# Designing a minibinder for a Vibrio DUF4468 protein

The target is a DUF4468 domain-containing protein from Vibrio, and this sequence may cover just one domain of it. The site spans a face of strands with neighbouring loops and helical segments, mixing aromatic, polar and acidic side chains.

Target sequence: MFIKRFLISLLFVYSSTSSAIVNKIKLDNNVYLSIENQTVEYYPYSLNIKTEEETIKVDQYPEEGGKPVFNGMAVIKSEDKSVILVQFYWKVKHADIDGLEYQTYSYRYDGNNVFINENLNKEKALSGFKGCYYDIDGLCEESLYSYDTIDKIKQYIKGLYL

Starting binder, 89 residues: MKLEYEAYDSSRREHYPLDLERDGNKVTITYDGKTYNYTYDPNDPNDYYIREINPDGIAFYLEKDGIVYVLQVDRANKLARLLIFRPKK

Computed backbone of the complex, before any changes:
């Protein structure tokens, strides 16, 4: 009941609903995880658990010199706990730097709740810069961060921890 | 003269600090438990960026709008990571 069909959302947009869904995945029967726009200063996106009865904010994602770009969300299922991965990037361009800074956030789903996966978040492969930083002669020194899609992150995590 | 900065550290769920102090033509940056000292030429219009990567593999880019970019480089693996620090309110 809380989430009506998308076709009905226009009817009630002016009365109650304030968020737009960027991406949504199913975690369980009637349990969804969604990335949504929000109007919180410096935090344009939130991560929410949605059920028929309620929506609970799990995390939010900052502006870093500009609006983050949602790049994907994935789930790695297991018997006891699922790993959730959410990837953003930020465009960075000024005199000596030109590229994309990637950040992947990880979470655990235990069948009831979603928690930040603090140990996995420390994994170096989950963040990196892809692009150029220029020396004094104007020559690009490339940073070759290769985990620039959610699928590449997913495969890395499967090979390392699962 | 002394400015406090922060960037969000998602692995710790807290803001990570950077301190910057200007004293004449000297800039002192405290980051990740270490202090870095730089001297700049105030008459050079390009000398408000700290462009060179130091021995720890770190470069600090100081912007007029009050943002500090911290580039952390691992040249052996051709990798870098960028952190964006904003002034604390």
């Amino acid at each position: 009941m809380f989430i009506k069909r998308f076709l009905i959302s226009l009817l009630f947009v002016y009365s109650s609903t304030s968020s737009a869904i960027v991406n949504k995945i199913k975690l369980d029967n009637n349990v969804y995880l969604s990335i949504e726009n929000q109007t919180v200063e410096y935090y344009p996106y939130s991560l929410n658990i949605k059920t028929e009865e309620e929506t609970i904010k799990v995390d939010q994602y900052p502006e870093e010199g500009g609006k983050p770009v949602f790049n994907g969300m994935a789930v790695i299922k297991s018997e006891d706990k699922s790993v959730i991965l959410v990837q953003f990037y930020w465009k960075v361009k000024h005199a000596d730097i030109d590229g994309l800074e990637y950040q992947t956030y990880s979470y655990r789903y235990d069948g009831n709740n979603v928690f930040i996966n603090e140990n996995l978040n420390k994994e170096k492969a989950l963040s990196g810069f892809k692009g150029c930083y220029y020396d004094i002669d104007g020559l690009c020194e490339e940073s070759l961060y290769s985990y620039d899609t959610i699928d590449k992150i997913k495969q890395y995590i499967k090979g390392l921890y699962l | 003269m002394k400015l406090e900065y922060e960037a969000y550290d998602s692995s710790r769920r807290e803001h990570y600090p950077l301190d910057l102090e200007r004293d004449g033509n000297k800039v002192t940056i405290t980051y990740d438990g270490k202090t870095y000292n730089y001297t700049y030429d105030p008459n050079d219009p390009n000398d408000y960026y700290i462009r060179e990567i130091n021995p720890d593999g770190i470069a600090f880019y100081l912007e007029k709008d009050g943002i500090v970019y911290v580039l952390q480089v691992d040249r052996a693996n051709k990798l870098a990571r960028l952190l964006i620090f904003r002034p604390k309110k």

All structures and outcomes here are computational predictions, not measurements. Mutations are always in the binder, and each variant is built on and compared with the current lead, initially the starting design.

## The salt bridges and nearby packing

The first variant combines Arg13 to Lys, Ile53 to Val and Val73 to Leu; predicted affinity decreases. Originally, strand residue Arg13 pairs with target Asp59, while loop Ile53 and strand Val73 lie against target Tyr133. The variant has no reliable pose, leaving the cause unclear.

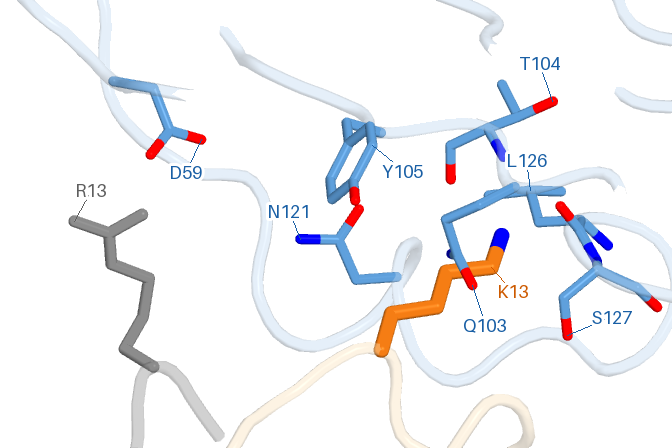
Arg13 to Lys, laid onto the earlier pose near target Asp59 and Tyr105, with the old side chain gray, the new one orange and target residues blue. Here and below, any dashes link polar atoms that lie close in one sampled model; some don't hold up in repeat predictions, and the text doesn't count them.

With Arg13 to Leu, Tyr61 to Ala and Arg75 to Glu, modelled binding drops. Again no dependable pose emerges. Losing the positive partners of target Asp59 and Glu141 could matter, as could removing the strand tyrosine that covers target Asp96 and Ile97.

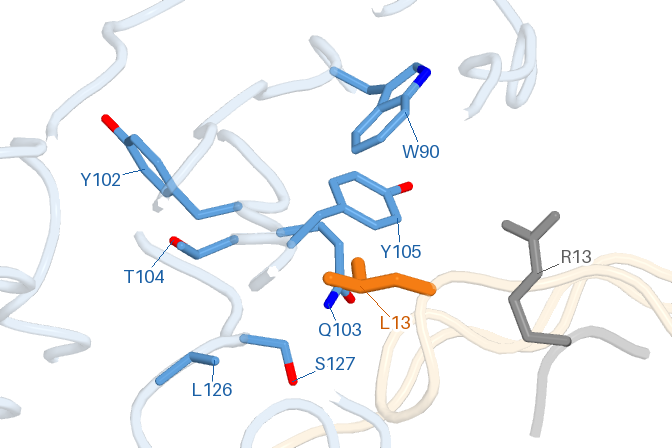
Arg13 to Leu, laid onto the earlier pose near target Gln103 and Tyr105.

## The loop facing target Asn121

The binder carrying Ser11 to Thr, Leu79 to Gln and Arg81 to Lys shows a predicted gain in affinity and becomes the current lead. The mutated residues hardly explain this: loop Thr11 only grazes target Asn121, strand Gln79 stays peripheral, and Lys81 lacks the arginine's hydrogen bond to target Ser127. The benefit may lie nearby, where binder Tyr8, Ser10 and Arg13 gain contacts with target Pro62, Gln103 and Tyr105, respectively.

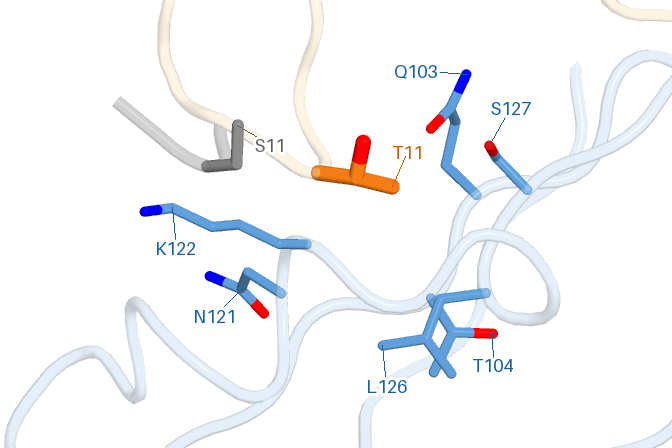
Ser11 to Thr beside target Asn121, Lys122 and Ser127.

Following Thr11 to Arg, Arg12 to Leu and Asn25 to Asp, computed affinity increases, and all three carry forward. Arg11 hydrogen-bonds to target Gln103, Ser127 and Asn121 and rests against target Tyr105, as suits a long side chain with a flat, donor-rich tip. Leu12 packs against target Asn121 and Lys122, where arginine had no steady contact. Asp25 stays off the interface, so the gain probably comes from the first two.

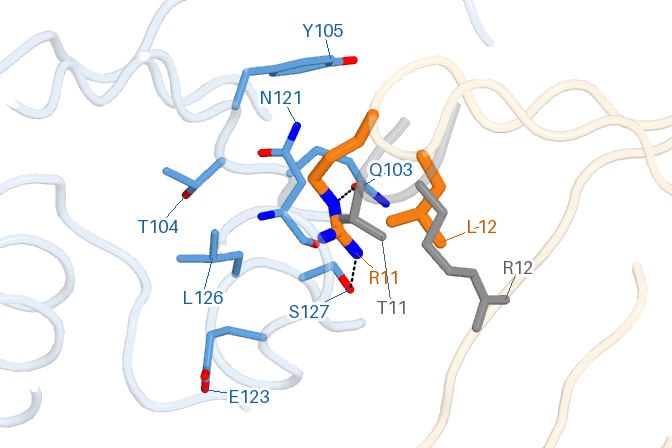
Thr11 to Arg and Arg12 to Leu near target Gln103, Tyr105, Asn121 and Ser127.

## The sheet face and adjoining loops

Once Ile53 to Pro, Tyr69 to Arg and Ala80 to Gly are made, the binder is expected to grip far more loosely. Pro53 leaves target Tyr133, and Arg69 loses the tyrosine's hydrogen bond to target His94 and its packing against target Ile97. Gly80 gives up backbone pairing with target Phe129, perhaps because glycine makes the strand too flexible.

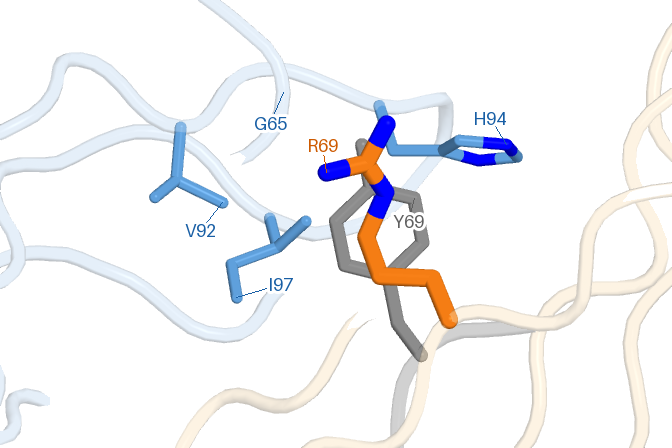
Tyr69 to Arg near target Val92, His94 and Ile97.

The Tyr49 to Val, Ala80 to Asn and Leu82 to Phe variant looks like a step backward in predicted binding. The pose shifts, and loop residue 49 loses target Ala95. Asn80 trades backbone pairing for hydrogen bonds to target Glu101 and Tyr133, while Phe82 moves from target Val92 and Phe129 to Glu64 and His94. Larger residues may fit poorly along this strand.

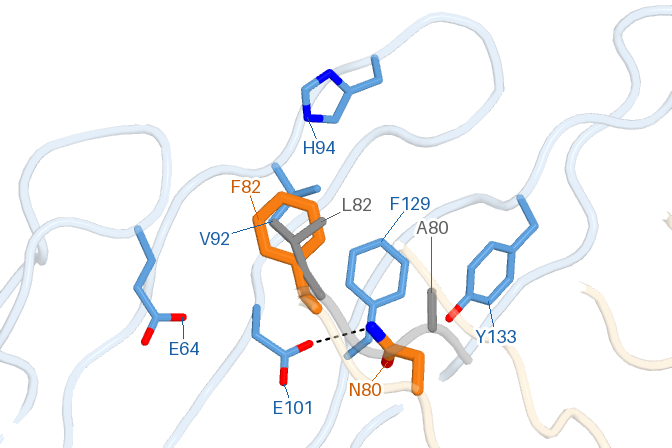
Ala80 to Asn and Leu82 to Phe near target His94, Glu101 and Phe129, with the old binder laid onto the new pose.

The next variant combines Ser10 to Leu, Lys81 to Tyr and Leu82 to Phe; predicted affinity falls sharply. Leu10 cannot keep serine's hydrogen bond to target Tyr105, and Tyr81 loses the one Lys81 now makes to target Ser127. Phe82 again leaves target Phe129, reaching target His94 and Ile97 and possibly displacing binder Tyr69, which loses its hold on both.

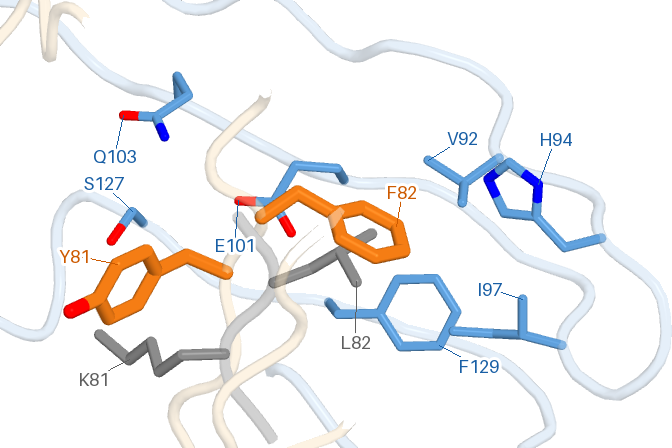
Leu82 to Phe and Lys81 to Tyr near target His94, Ile97, Ser127 and Phe129.

With Asn46 to Lys, Ile53 to Leu and Ala59 to Leu, modelled binding rises, and all three are kept. Packing against target Tyr133 passes from loop position 53 to strand position 59, where leucine reaches a ring that alanine could not. Binder Tyr61 also gains a hydrogen bond to the backbone of target Tyr134. Lys46 makes no lasting contact.

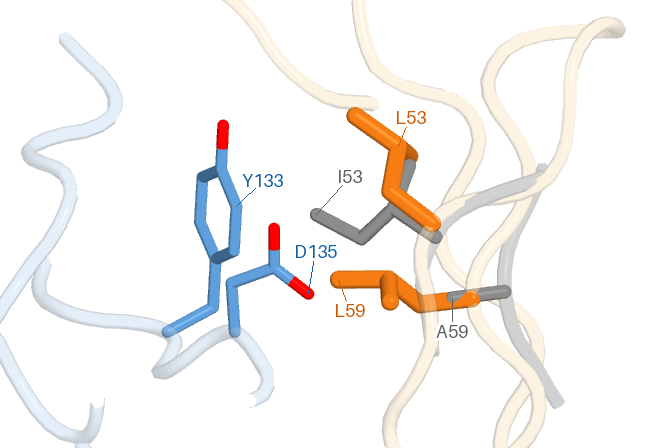
Ile53 to Leu and Ala59 to Leu near target Tyr133 and Asp135.

The binder carrying Arg86 to Tyr shows a predicted gain in affinity and becomes the current lead. This last-strand position exchanges a salt bridge with target Glu64 for a hydrogen bond to the backbone of target Gly65. A stiffer side chain meeting backbone may be worth more than a flexible ion pair competing with water.

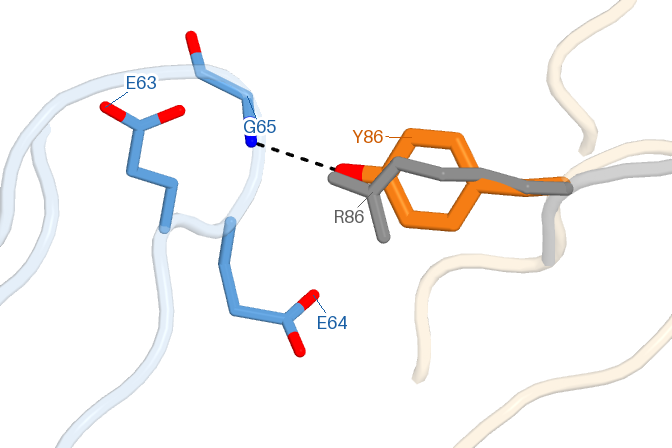
Arg86 to Tyr beside target Glu64 and Gly65.

## The rim and target Tyr133

Following Glu52 to Lys, computed affinity is maintained. Neither residue at this loop position touches the target steadily, which probably explains why reversing the charge matters so little. The lead keeps Glu52.

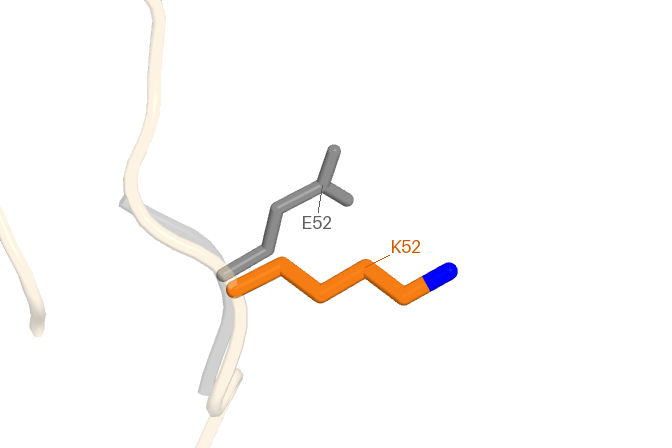
Glu52 to Lys, with no target residue close enough to draw.

Once Asp47 to Ser is made, the binder is expected to grip about as tightly as before. This loop position also stays off the interface, and a new contact between binder Tyr49 and target Asp96 brings no clear benefit. Asp47 stays.

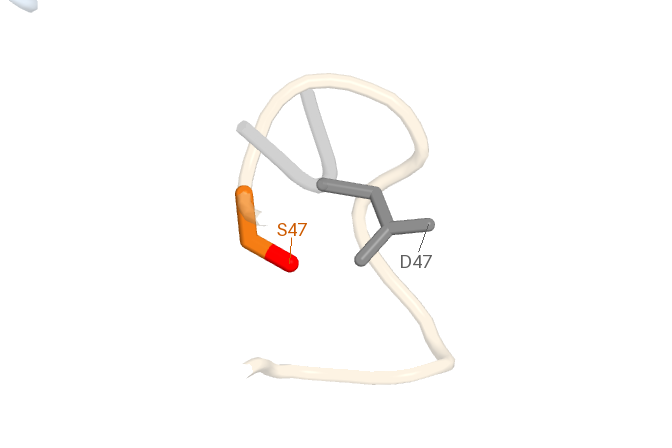
Asp47 to Ser, with no target residue nearby.

The Leu59 to Ala variant looks like a setback in predicted binding. This position loses target Tyr133, and hydrogen bonds from binder Tyr61 and Lys81 disappear too. The reversal isolates Leu59 as a contributor, suggesting that its packing steadies the wider interface, and the lead retains it.

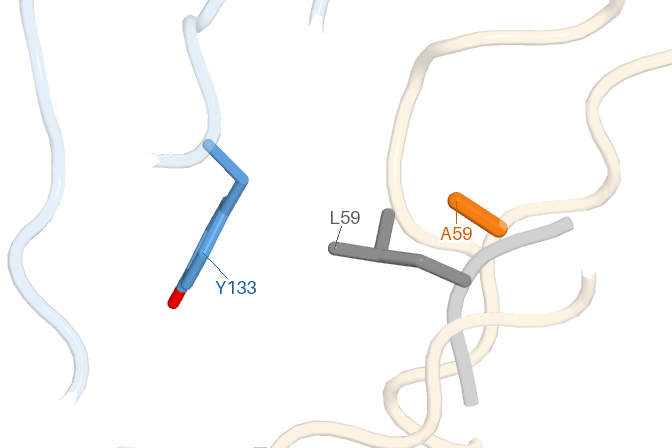
Leu59 to Ala beside target Tyr133.

The next variant is Asp74 to Asn; predicted affinity matches the current lead. This strand position has no steady target contact with or without its charge, and the mutation is not adopted.

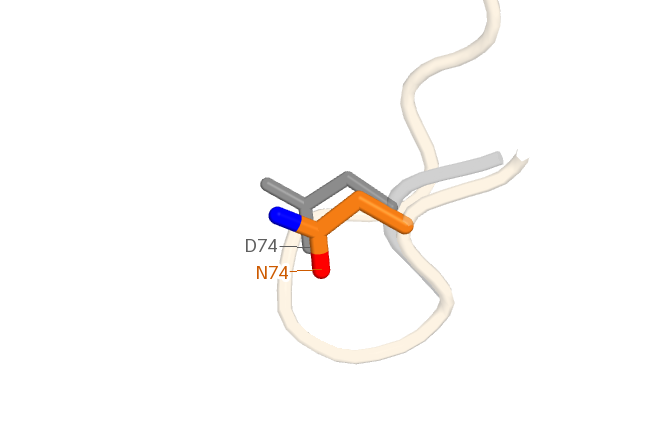
Asp74 to Asn, with no target residue in range.

## Loop and strand contacts across the site

With Arg51 to Phe, Ile84 to Asp and Tyr86 to His, modelled binding drops steeply. Phe51 loses the loop's contact with target Ile136, and the shorter His86 misses target Gly65. On the same strand, Asp84 puts negative charge beside target Glu64, where repulsion is likely.

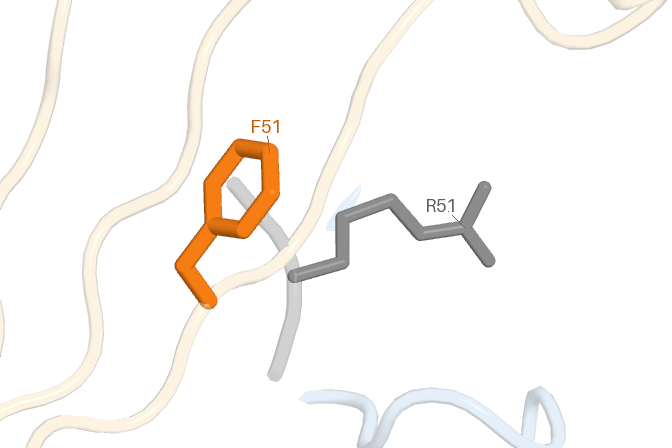
Arg51 to Phe, with the old binder laid onto the new pose and no target residue close enough to draw.

The binder carrying Ser10 to Phe, Arg51 to Leu and Ala80 to Lys shows a large predicted loss of affinity. With no trustworthy pose, the reason is uncertain. Bulk may clash where Ser10 sits against target Pro62 and Tyr105, or where Ala80 pairs with target Phe129.

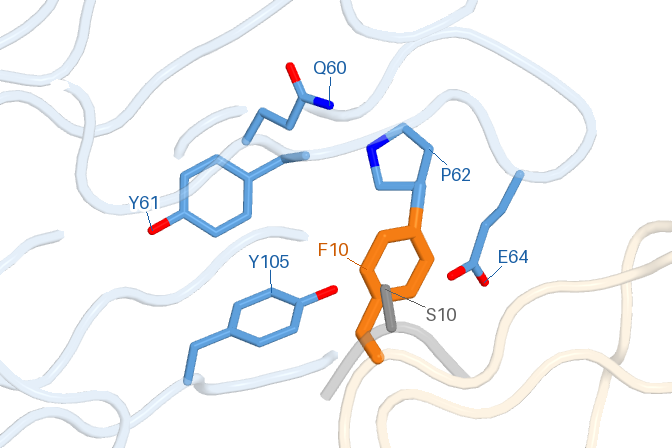
Ser10 to Phe near target Pro62 and Tyr105.

Following Tyr61 to Gln, computed affinity is about unchanged, and the lead keeps tyrosine. Glutamine gives up target Tyr133 and Tyr134 but still packs against target Asp96 and Ile97, adding a hydrogen bond to the Asp96 backbone. This position apparently does not require a ring.

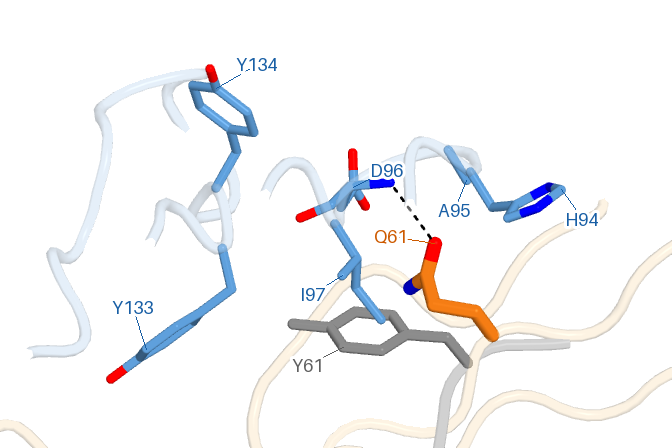
Tyr61 to Gln among target Asp96, Ile97, Tyr133 and Tyr134.

Once Arg11 to Trp, Glu63 to Gln and Leu82 to Val are made, the binder is expected to grip much more loosely. Trp11 touches target Gln103 and Ser127 but loses arginine's hydrogen bonds. Strand residue Gln63 no longer hydrogen-bonds to target His94, and Val82 keeps target Phe129 but loses Val92. The missing polar network is a plausible cause, though not an isolated one.

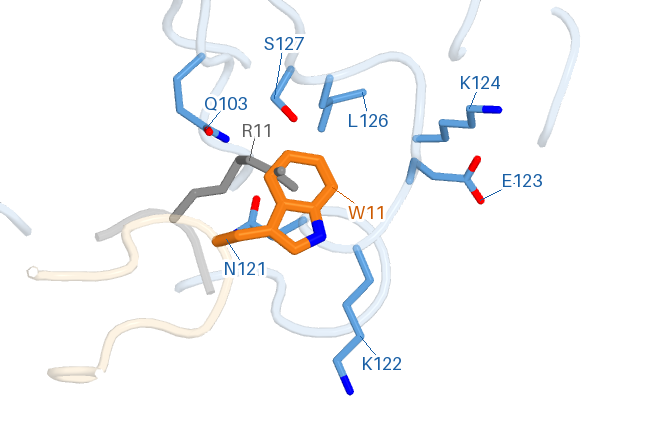
Arg11 to Trp near target Gln103, Asn121 and Ser127.

The Arg13 to Lys variant looks like a wash in predicted binding, so Arg13 stays. Lysine preserves both the salt bridge to target Asp59 and the packing against target Ile116. This hints that the first variant suffered from its mutations at 53 and 73, although the lead has since changed.

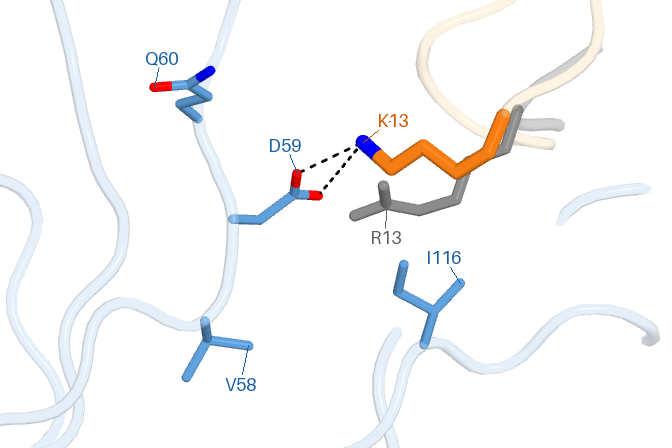
Arg13 to Lys beside target Asp59 and Ile116.

## What this target wants

The best design overall is the lead established by Arg86 to Tyr. It has a confidently modelled interface and is predicted to bind far better than the start.

Final binder: MKLEYEAYDSRLREHYPLDLERDGDKVTITYDGKTYNYTYDPNDPKDYYIRELNPDGILFYLEKDGIVYVLQVDRANKQAKLLIFYPKK

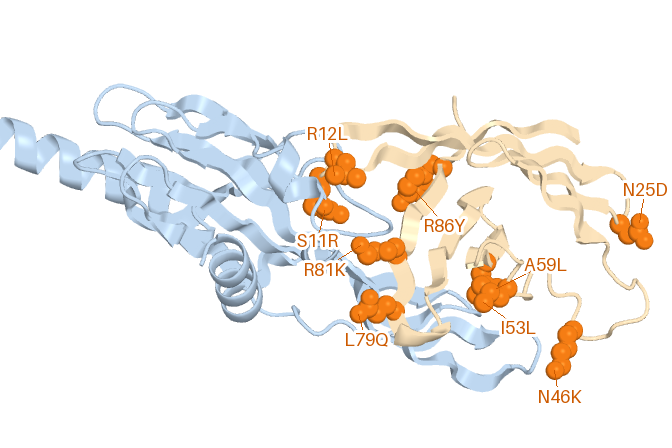
The final complex, target pale blue and binder pale orange, with side chains that differ from the start as orange spheres.

The predictions favor leucine at binder position 59, against target Tyr133, and tyrosine at 86, reaching the target Gly65 backbone. Single mutations support both. Position 13 accepts either arginine or lysine opposite target Asp59, and 61 accepts tyrosine or glutamine over target Asp96 and Ile97.

Less directly, combined mutations favor a binder loop with small, polar Ser10, hydrogen-bonding Arg11 and hydrophobic Leu12 along target Tyr105, Gln103 and Asn121. On the sheet, they favor Glu63 and Tyr69 at target His94, compact Ala80 pairing with target Phe129, Lys81 bonding to target Ser127, and medium-sized Leu82 between target Val92 and Phe129.

The predictions discourage bulk at binder positions 10 and 80, glycine at 80, phenylalanine at 82 and an acid facing target Glu64, though each was tried only alongside other mutations. Charge changes at 47, 52 and 74, away from the target, offer no predicted gain.